# Side-chain swaps in a nanobody against a bacterial acylphosphatase

The target was a bacterial acylphosphatase, a small enzyme that hydrolyzes acyl phosphates. The site was a mostly helical patch with an adjoining loop and strand, where several glutamates lay alongside a leucine, a tyrosine and other polar residues.

Target sequence: MKKCVHLHIQGLVQGVGFRYFVNKSARQHYLGGWVKNLPDGRVEVMAEGEELELQEFVSAMRKGSRFSTVQNVEVEWLPATNKFNHFQIID

Starting nanobody (VHH, 115 residues): QVQLVESGGALVQPGGSLRLSCAASGFSLKGKLTRWYRQAPGKEREWVAGMSRSGTFTSYEDSVKGRFTISRDDARNTVYLQMNSLKPEDTAVYYCNVLGRENYWGQGTQVTVSS

Backbone model:
Amino acid sequence: MKKCVHLHIQGLVQGVGFRYFVNKSARQHYLGGWVKNLPDGRVEVMAEGEELELQEFVSAMRKGSRFSTVQNVEVEWLPATNKFNHFQIID
Amino acid sequence: QVQLVESGGALVQPGGSLRLSCAASGFSLKGKLTRWYRQAPGKEREWVAGMSRSGTFTSYEDSVKGRFTISRDDARNTVYLQMNSLKPEDTAVYYCNVLGRENYWGQGTQVTVSS
Repeated sequence: MKKCVHLHIQGLVQGVGFRYFVNKSARQHYLGGWVKNLPDGRVEVMAEGEELELQEFVSAMRKGSRFSTVQNVEVEWLPATNKFNHFQIID
Repeated sequence: QVQLVESGGALVQPGGSLRLSCAASGFSLKGKLTRWYRQAPGKEREWVAGMSRSGTFTSYEDSVKGRFTISRDDARNTVYLQMNSLKPEDTAVYYCNVLGRENYWGQGTQVTVSS
């Protein structure tokens, strides 16, 4: 079943290659959407794909990358929009 | 050659049980999203159950929750659907699906629930 997830990720997640980690993970799970840094130091993600791939993706976000520290992941589940055909890093 | 082969479909009475198998060859099921779908005559194919690539997460269509269980044996390269408390509305061709870079589908196995 196709779903969308909107994430806000808090911790040591900017300036440490975290958006590249998010992008790589999203592509490995065949997800469309985007990731960006927020001015407040959080990382924001919109991801769309198979629900079970999204659950694995969210689990990976909670673990974080080797050089990051993830303190919290706020998760909002949304209906699929079918408007994303790839995953990208945005500003 | 990539192939998925379902087996275990049969005619059973309401309340009965069946275990479907889906054997993969030419690739490994480990690390892949595996799903079961079904299609009744004249109906659209519908999702039934899924298991995430790690096996940590499973999900079921509402009408089968508590009756059906998806499982996977990585050593046998096989995914299963245990179906209990079967009902006439479960009558369908059941298909195995694996999501990788491409979607792989099996040929289907017929389950008929009739008194």

All structures and effects on binding came from generating and scoring models, and none was measured. Numbering runs sequentially along each chain, not by an antibody scheme.

In the starting model, the binder's CDR1 met target E50, L52 and E53. CDR2 covered the target's helical residues Q28, H29, L52, E53, Q55, E56 and S59, and CDR3 reached Y30 in a target loop. Each round applied swaps to the parent, the best design up to that point, and was compared with it.

## Round 1: G100M

The binder's G100, in CDR3, only grazed target Y30. With methionine there, predicted affinity was essentially unchanged, and the parent stayed. M100 also barely reached Y30, so the added side chain apparently found little to grip. Elsewhere, binder R53 traded packing on target E56 for packing on E53.

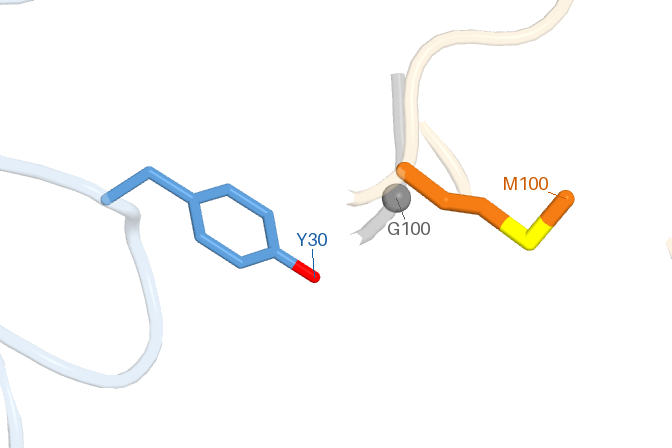
G100M beside target Y30, with the old side chain in gray, the new one in orange and target residues in blue. The close-ups each come from a single predicted structure, whose polar contacts are dashed; the discussion ignores those that don't recur across predictions.

## Round 2: L33K+R53N

Binder L33 in CDR1 packed against target E50, L52 and E53. Binder R53 in CDR2 formed a salt bridge with target E53, hydrogen-bonded to the Q28 backbone and lay against H29 and E56. The pair was computed to be unfavorable and was dropped. The variant could not be placed confidently on the target. Losing a hydrophobic contact and a salt bridge together was a plausible cause, but neither swap was isolated.

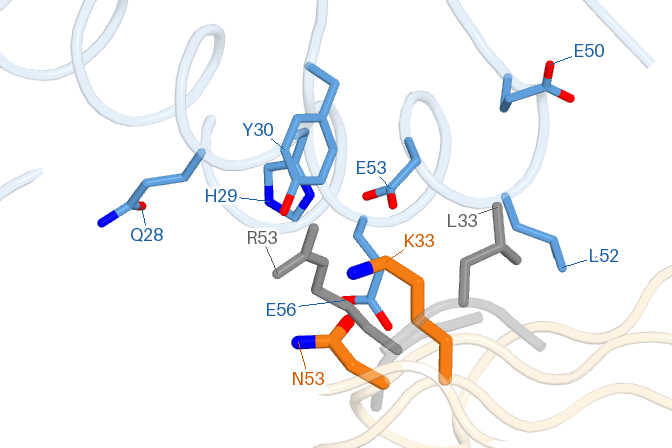
L33K+R53N with target Q28, H29, Y30, E50, L52, E53 and E56.

## Round 3: S52D+L99F

In CDR2, the binder's S52 sat against target L52 and E56 and hydrogen-bonded to E56, while L99 in CDR3 just brushed target E50 and E53. Predicted affinity decreased sharply, and both swaps were discarded. No reliable pose emerged. Aspartate would probably repel the glutamate that serine had bonded to, although a contribution from F99 could not be excluded.

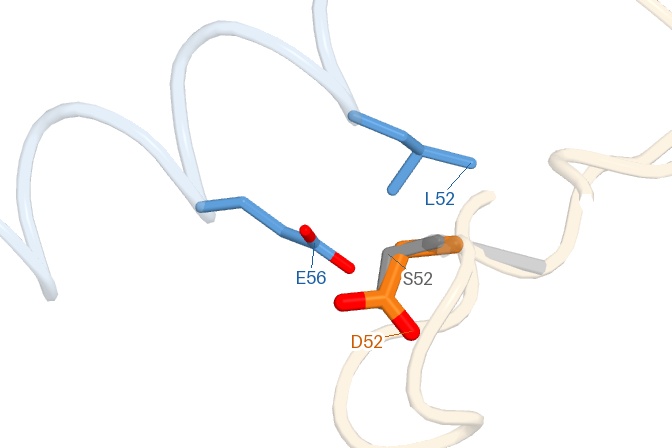
S52D with target L52 and E56.

## Round 4: S54H+T58Y

Binder S54 in CDR2 hydrogen-bonded to target E56 through both backbone and side chain, and T58 made only glancing contact with target L52. The modelled interface held about level, so the parent remained. H54 kept both kinds of bond and added packing on E56, while Y58 stayed marginal. Histidine seemed able to stand in for serine as a hydrogen-bond donor.

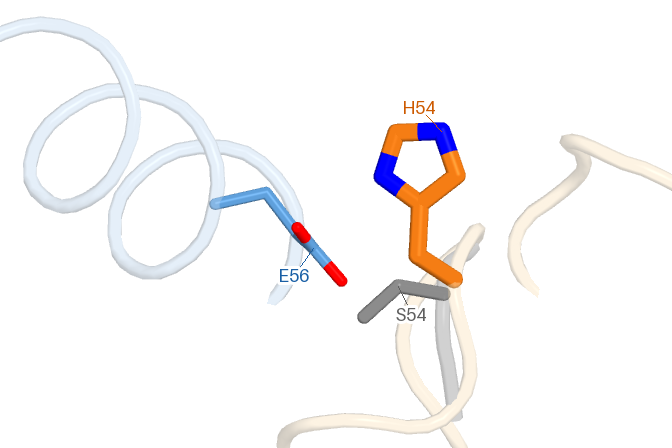
S54H with target E56.

## Round 5: S52R

This swap replaced only binder S52, the serine tucked against target L52 and bonded to E56. It was expected to reduce affinity greatly and was rejected. The modelled binding mode became uncertain. Arginine's charge should suit an acidic patch, so size was the likelier problem. Together with round 3, this suggested a tight spot that needed a small, neutral side chain.

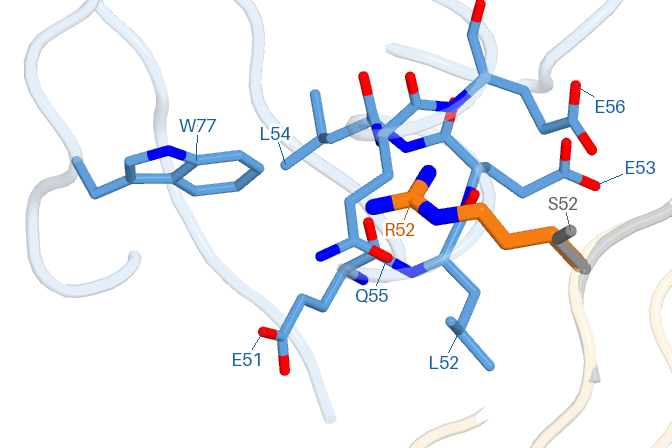
S52R laid onto the parent's pose, with target E51, L52, E53, L54, Q55, E56 and W77.

## Round 6: R35T+F57H

The binder's R35 in CDR1 made a salt bridge with target E50, and F57 in CDR2 rested on target Q55, E56 and S59. By the score, the variant was on a par with the parent, which was kept. T35 had no persistent contact. H57 lost S59 but still packed on Q55 and E56 and gained a hydrogen bond to Q55, while binder L99 picked up packing on target E53. Either the salt bridge mattered little or these gains offset its loss.

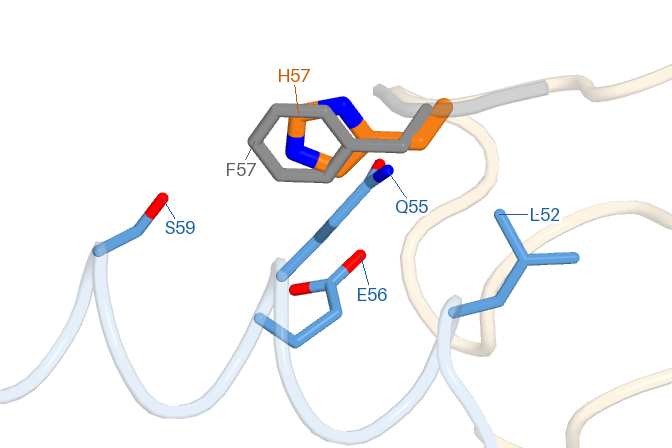
F57H with target L52, Q55, E56 and S59.

## Round 7: G55A

Binder G55 in CDR2 scarcely touched target E56. Alanine was computed to be neutral and was not adopted. It remained just as peripheral, and binder L33 lost its packing on target E50. The position apparently tolerated a methyl group without profiting from it.

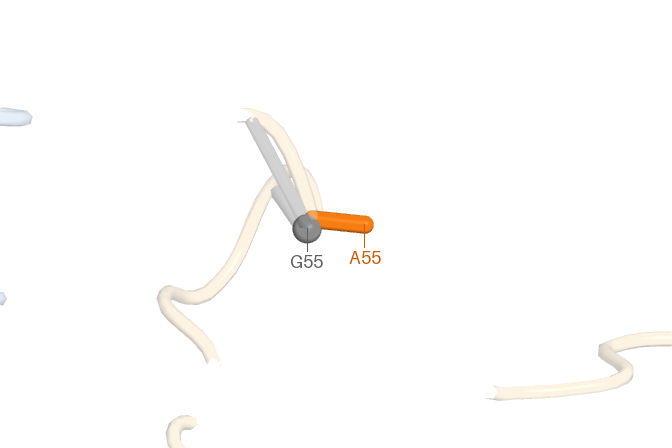
G55A, with no target residue close enough to be drawn.

## Round 8: R53Y

Tyrosine replaced binder R53, which bridged to target E53, bonded to the Q28 backbone and packed on H29 and E56. The modelled interface deteriorated, and arginine stayed. Y53 packed against Q28, H29, E53 and E56, and its backbone bonded to E53, but the salt bridge and the bond to Q28 were gone. Broader packing seemingly could not replace those polar interactions.

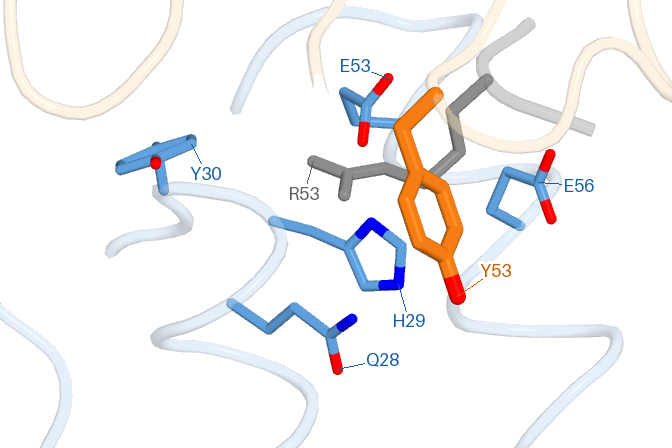
R53Y with target Q28, H29, Y30, E53 and E56.

## Round 9: T58I

The binder's T58 in CDR2 lay at the fringe of the interface, barely meeting target L52. Predicted affinity increased with isoleucine, and this variant became the parent. I58 touched L52 just as lightly, so the contacts did not explain the gain. A branched, nonpolar side chain may have settled the surrounding CDR2 structure.

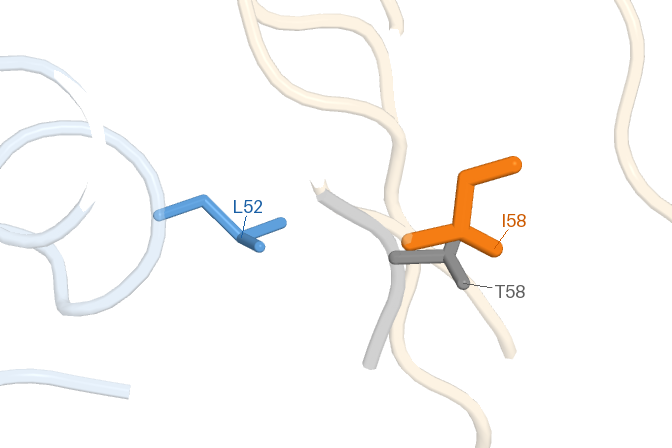
T58I with target L52.

## Round 10: F57Y

A hydroxyl was added to binder F57, whose ring lay on target Q55, E56 and S59. Predicted affinity hardly moved, and phenylalanine was retained. Y57 packed on Q55 and E56 but no longer on S59. As with histidine in round 6, another ring appeared sufficient to cover this stretch of helix.

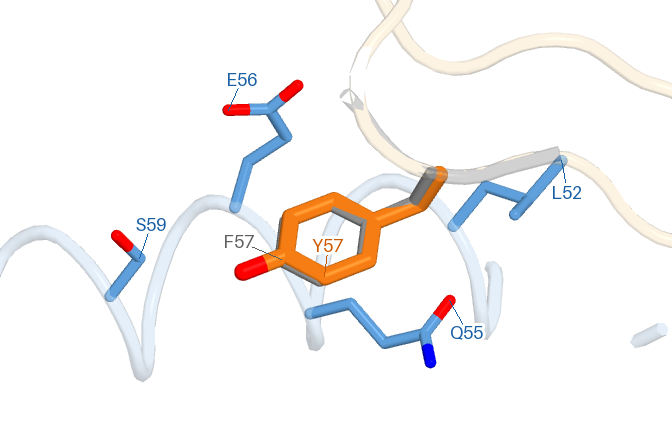
F57Y with target L52, Q55, E56 and S59.

## Round 11: R53Q

In this parent, binder R53 hydrogen-bonded to target H29 in addition to its Q28 backbone bond, its E53 salt bridge and its packing on H29 and E56. Glutamine was inferior by the score and was set aside. Q53 kept the Q28 bond, packed on and hydrogen-bonded to E53, and made backbone bonds to E53 and E56, but it lost H29 and the salt bridge. Every variant lacking this arginine had fallen behind, suggesting that its positive charge and reach mattered.

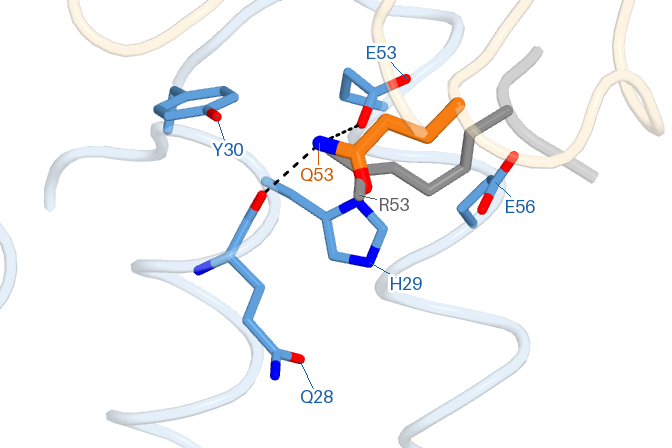
R53Q with target Q28, H29, Y30, E53 and E56.

## Round 12: G100I+R101M

Binder G100 and R101 in CDR3 both only skimmed target Y30 in this parent. The two swaps were expected to reduce affinity and were not carried forward. I100 nevertheless made a backbone hydrogen bond to Y30, and M101 packed on it, so the new contacts did not account for the decline. Lost glycine flexibility or lost positive charge might have contributed.

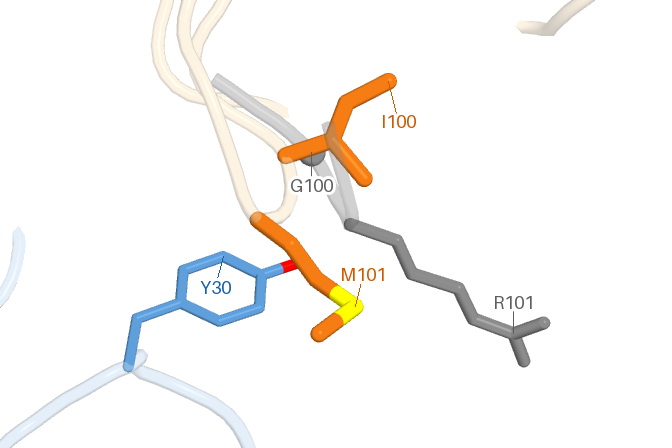
G100I+R101M with target Y30.

## Round 13: R35K+T56K

Binder R35 held the salt bridge to target E50, while T56 in CDR2 made slight contact with target E56. The modelled interface improved, and both lysines entered the parent. K35 preserved the salt bridge, and K56 reached a new hydrogen bond with target S59. That bond and the extra positive charge near an acidic surface could have helped, but the swaps were not tested separately.

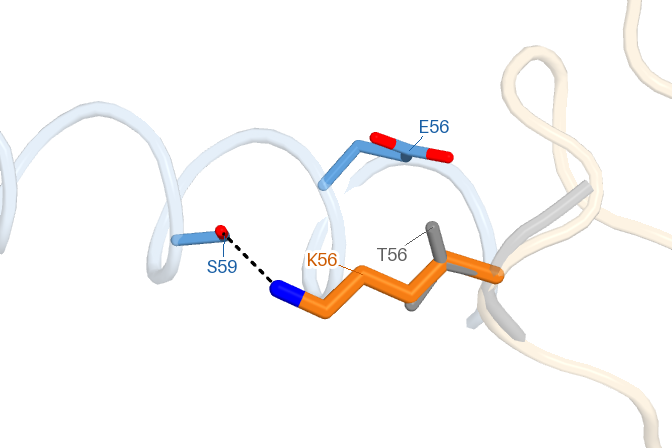
T56K with target E56 and S59.

## Round 14: L99Y

By now, binder L99 in CDR3 packed against target Y30 and E50. Tyrosine was computed to be favorable and was carried forward. Y99 kept both contacts and extended to target E53. Its larger ring probably covered more of this surface, with a polar tip compatible with the nearby glutamates.

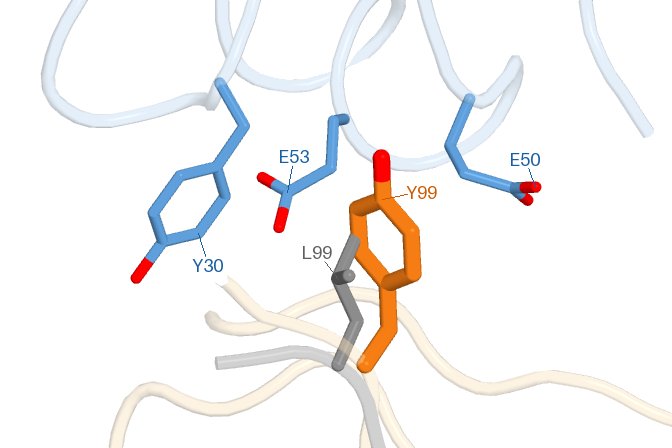
L99Y with target Y30, E50 and E53.

## Round 15: K35T+Y99R

The binder's K35 paired with target E50, and Y99 lay across target Y30, E50 and E53. Predicted affinity decreased, leaving the parent in place. T35 made no lasting contact and R99 barely reached Y30, although the backbone of binder G100 gained a hydrogen bond to Y30. Since threonine at 35 had been tolerated in round 6, the lost ring was a reasonable suspect, but the different backgrounds left this unresolved.

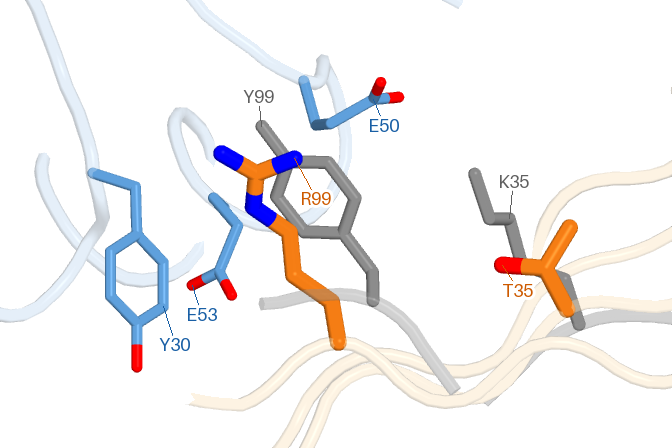
K35T+Y99R with target Y30, E50 and E53.

## Round 16: S54T

Threonine replaced binder S54, which bonded to target E56 through its backbone and hydroxyl. The variant was about equal by the score, and serine stayed. T54 maintained both bonds and added packing on E56. The hydroxyl presumably did the same job, with the extra methyl contributing little.

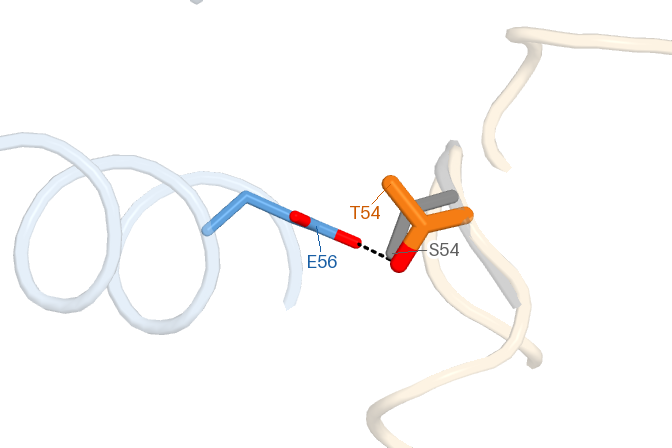
S54T with target E56.

## Round 17: S54A

Alanine removed the hydroxyl from binder S54, whose side chain and backbone both bonded to target E56. The modelled interface deteriorated markedly, and the swap was rejected. Only the backbone bond survived. Serine, threonine and histidine had all supplied a side-chain bond to E56, which pointed to that bond as the key feature of this position.

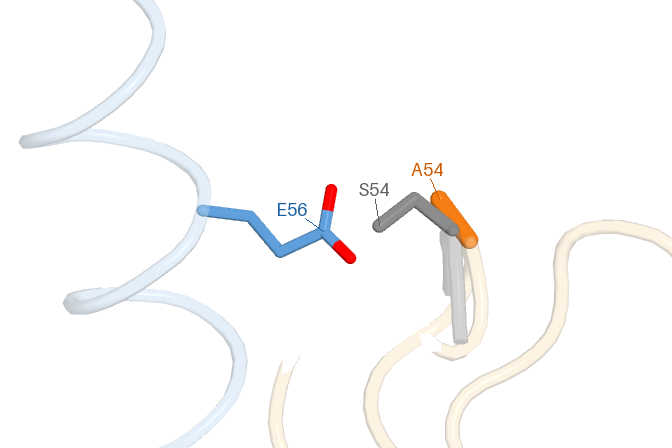
S54A with target E56.

## Round 18: E102R

Binder E102 in CDR3 had no consistent contact with the target. Reversing its charge left predicted affinity much the same, and the parent was kept. R102 did not engage the target either, suggesting that positive charge offered little without a partner in reach.

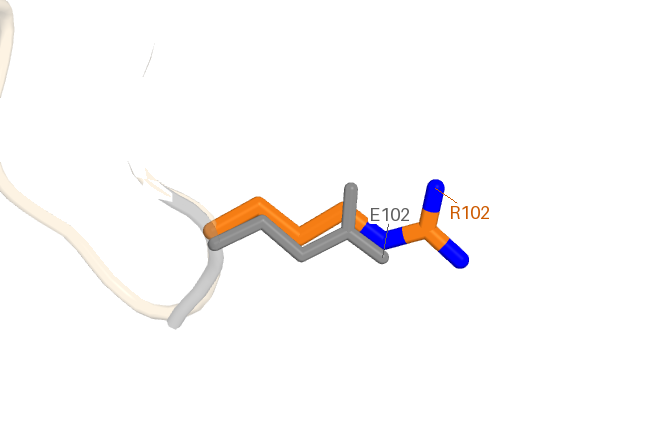
E102R, with no target residue near enough to be drawn.

## The best design

The design from round 14 was the overall best, carrying R35K+T56K+T58I+L99Y. It was far superior to the start by the score, and its interface was predicted with confidence.

Final sequence: QVQLVESGGALVQPGGSLRLSCAASGFSLKGKLTKWYRQAPGKEREWVAGMSRSGKFISYEDSVKGRFTISRDDARNTVYLQMNSLKPEDTAVYYCNVYGRENYWGQGTQVTVSS

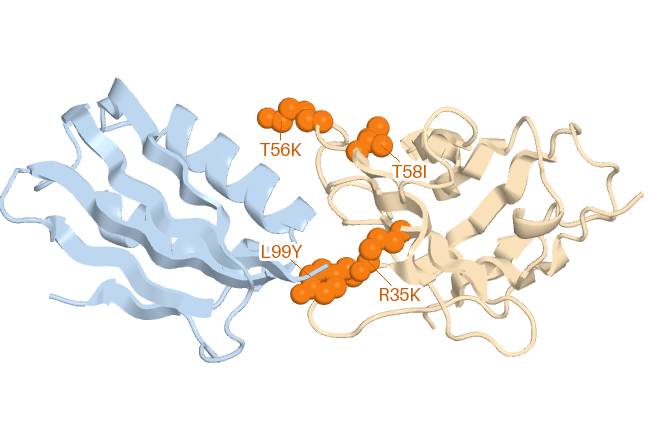
The whole final complex, with the target in pale blue, the binder in pale orange and side chains that differ from the start as orange spheres.

## What this target wants from a binder

The predictions favored a precise polar core in CDR2: a small, neutral serine at binder position 52 against target L52 and E56, arginine at 53 linking target E53 with Q28 and H29, and a side chain at 54 able to hydrogen-bond to target E56.

Around that core, they favored tyrosine at binder 99 across target Y30, E50 and E53, and isoleucine at 58 for reasons the contacts left unclear. Lysines at 35 and 56, meeting target E50 and S59, were favorable as a pair. Several rings served at binder 57 over target Q55 and E56. Binder L33 packed on target E50, L52 and E53, though it was never tested alone.

The models argued against bulk or charge at binder 52, an uncharged residue at 53, and loss of the hydrogen-bonding side chain at 54. Neither extra contacts nor extra positive charge guaranteed higher predicted affinity, even on this acidic site.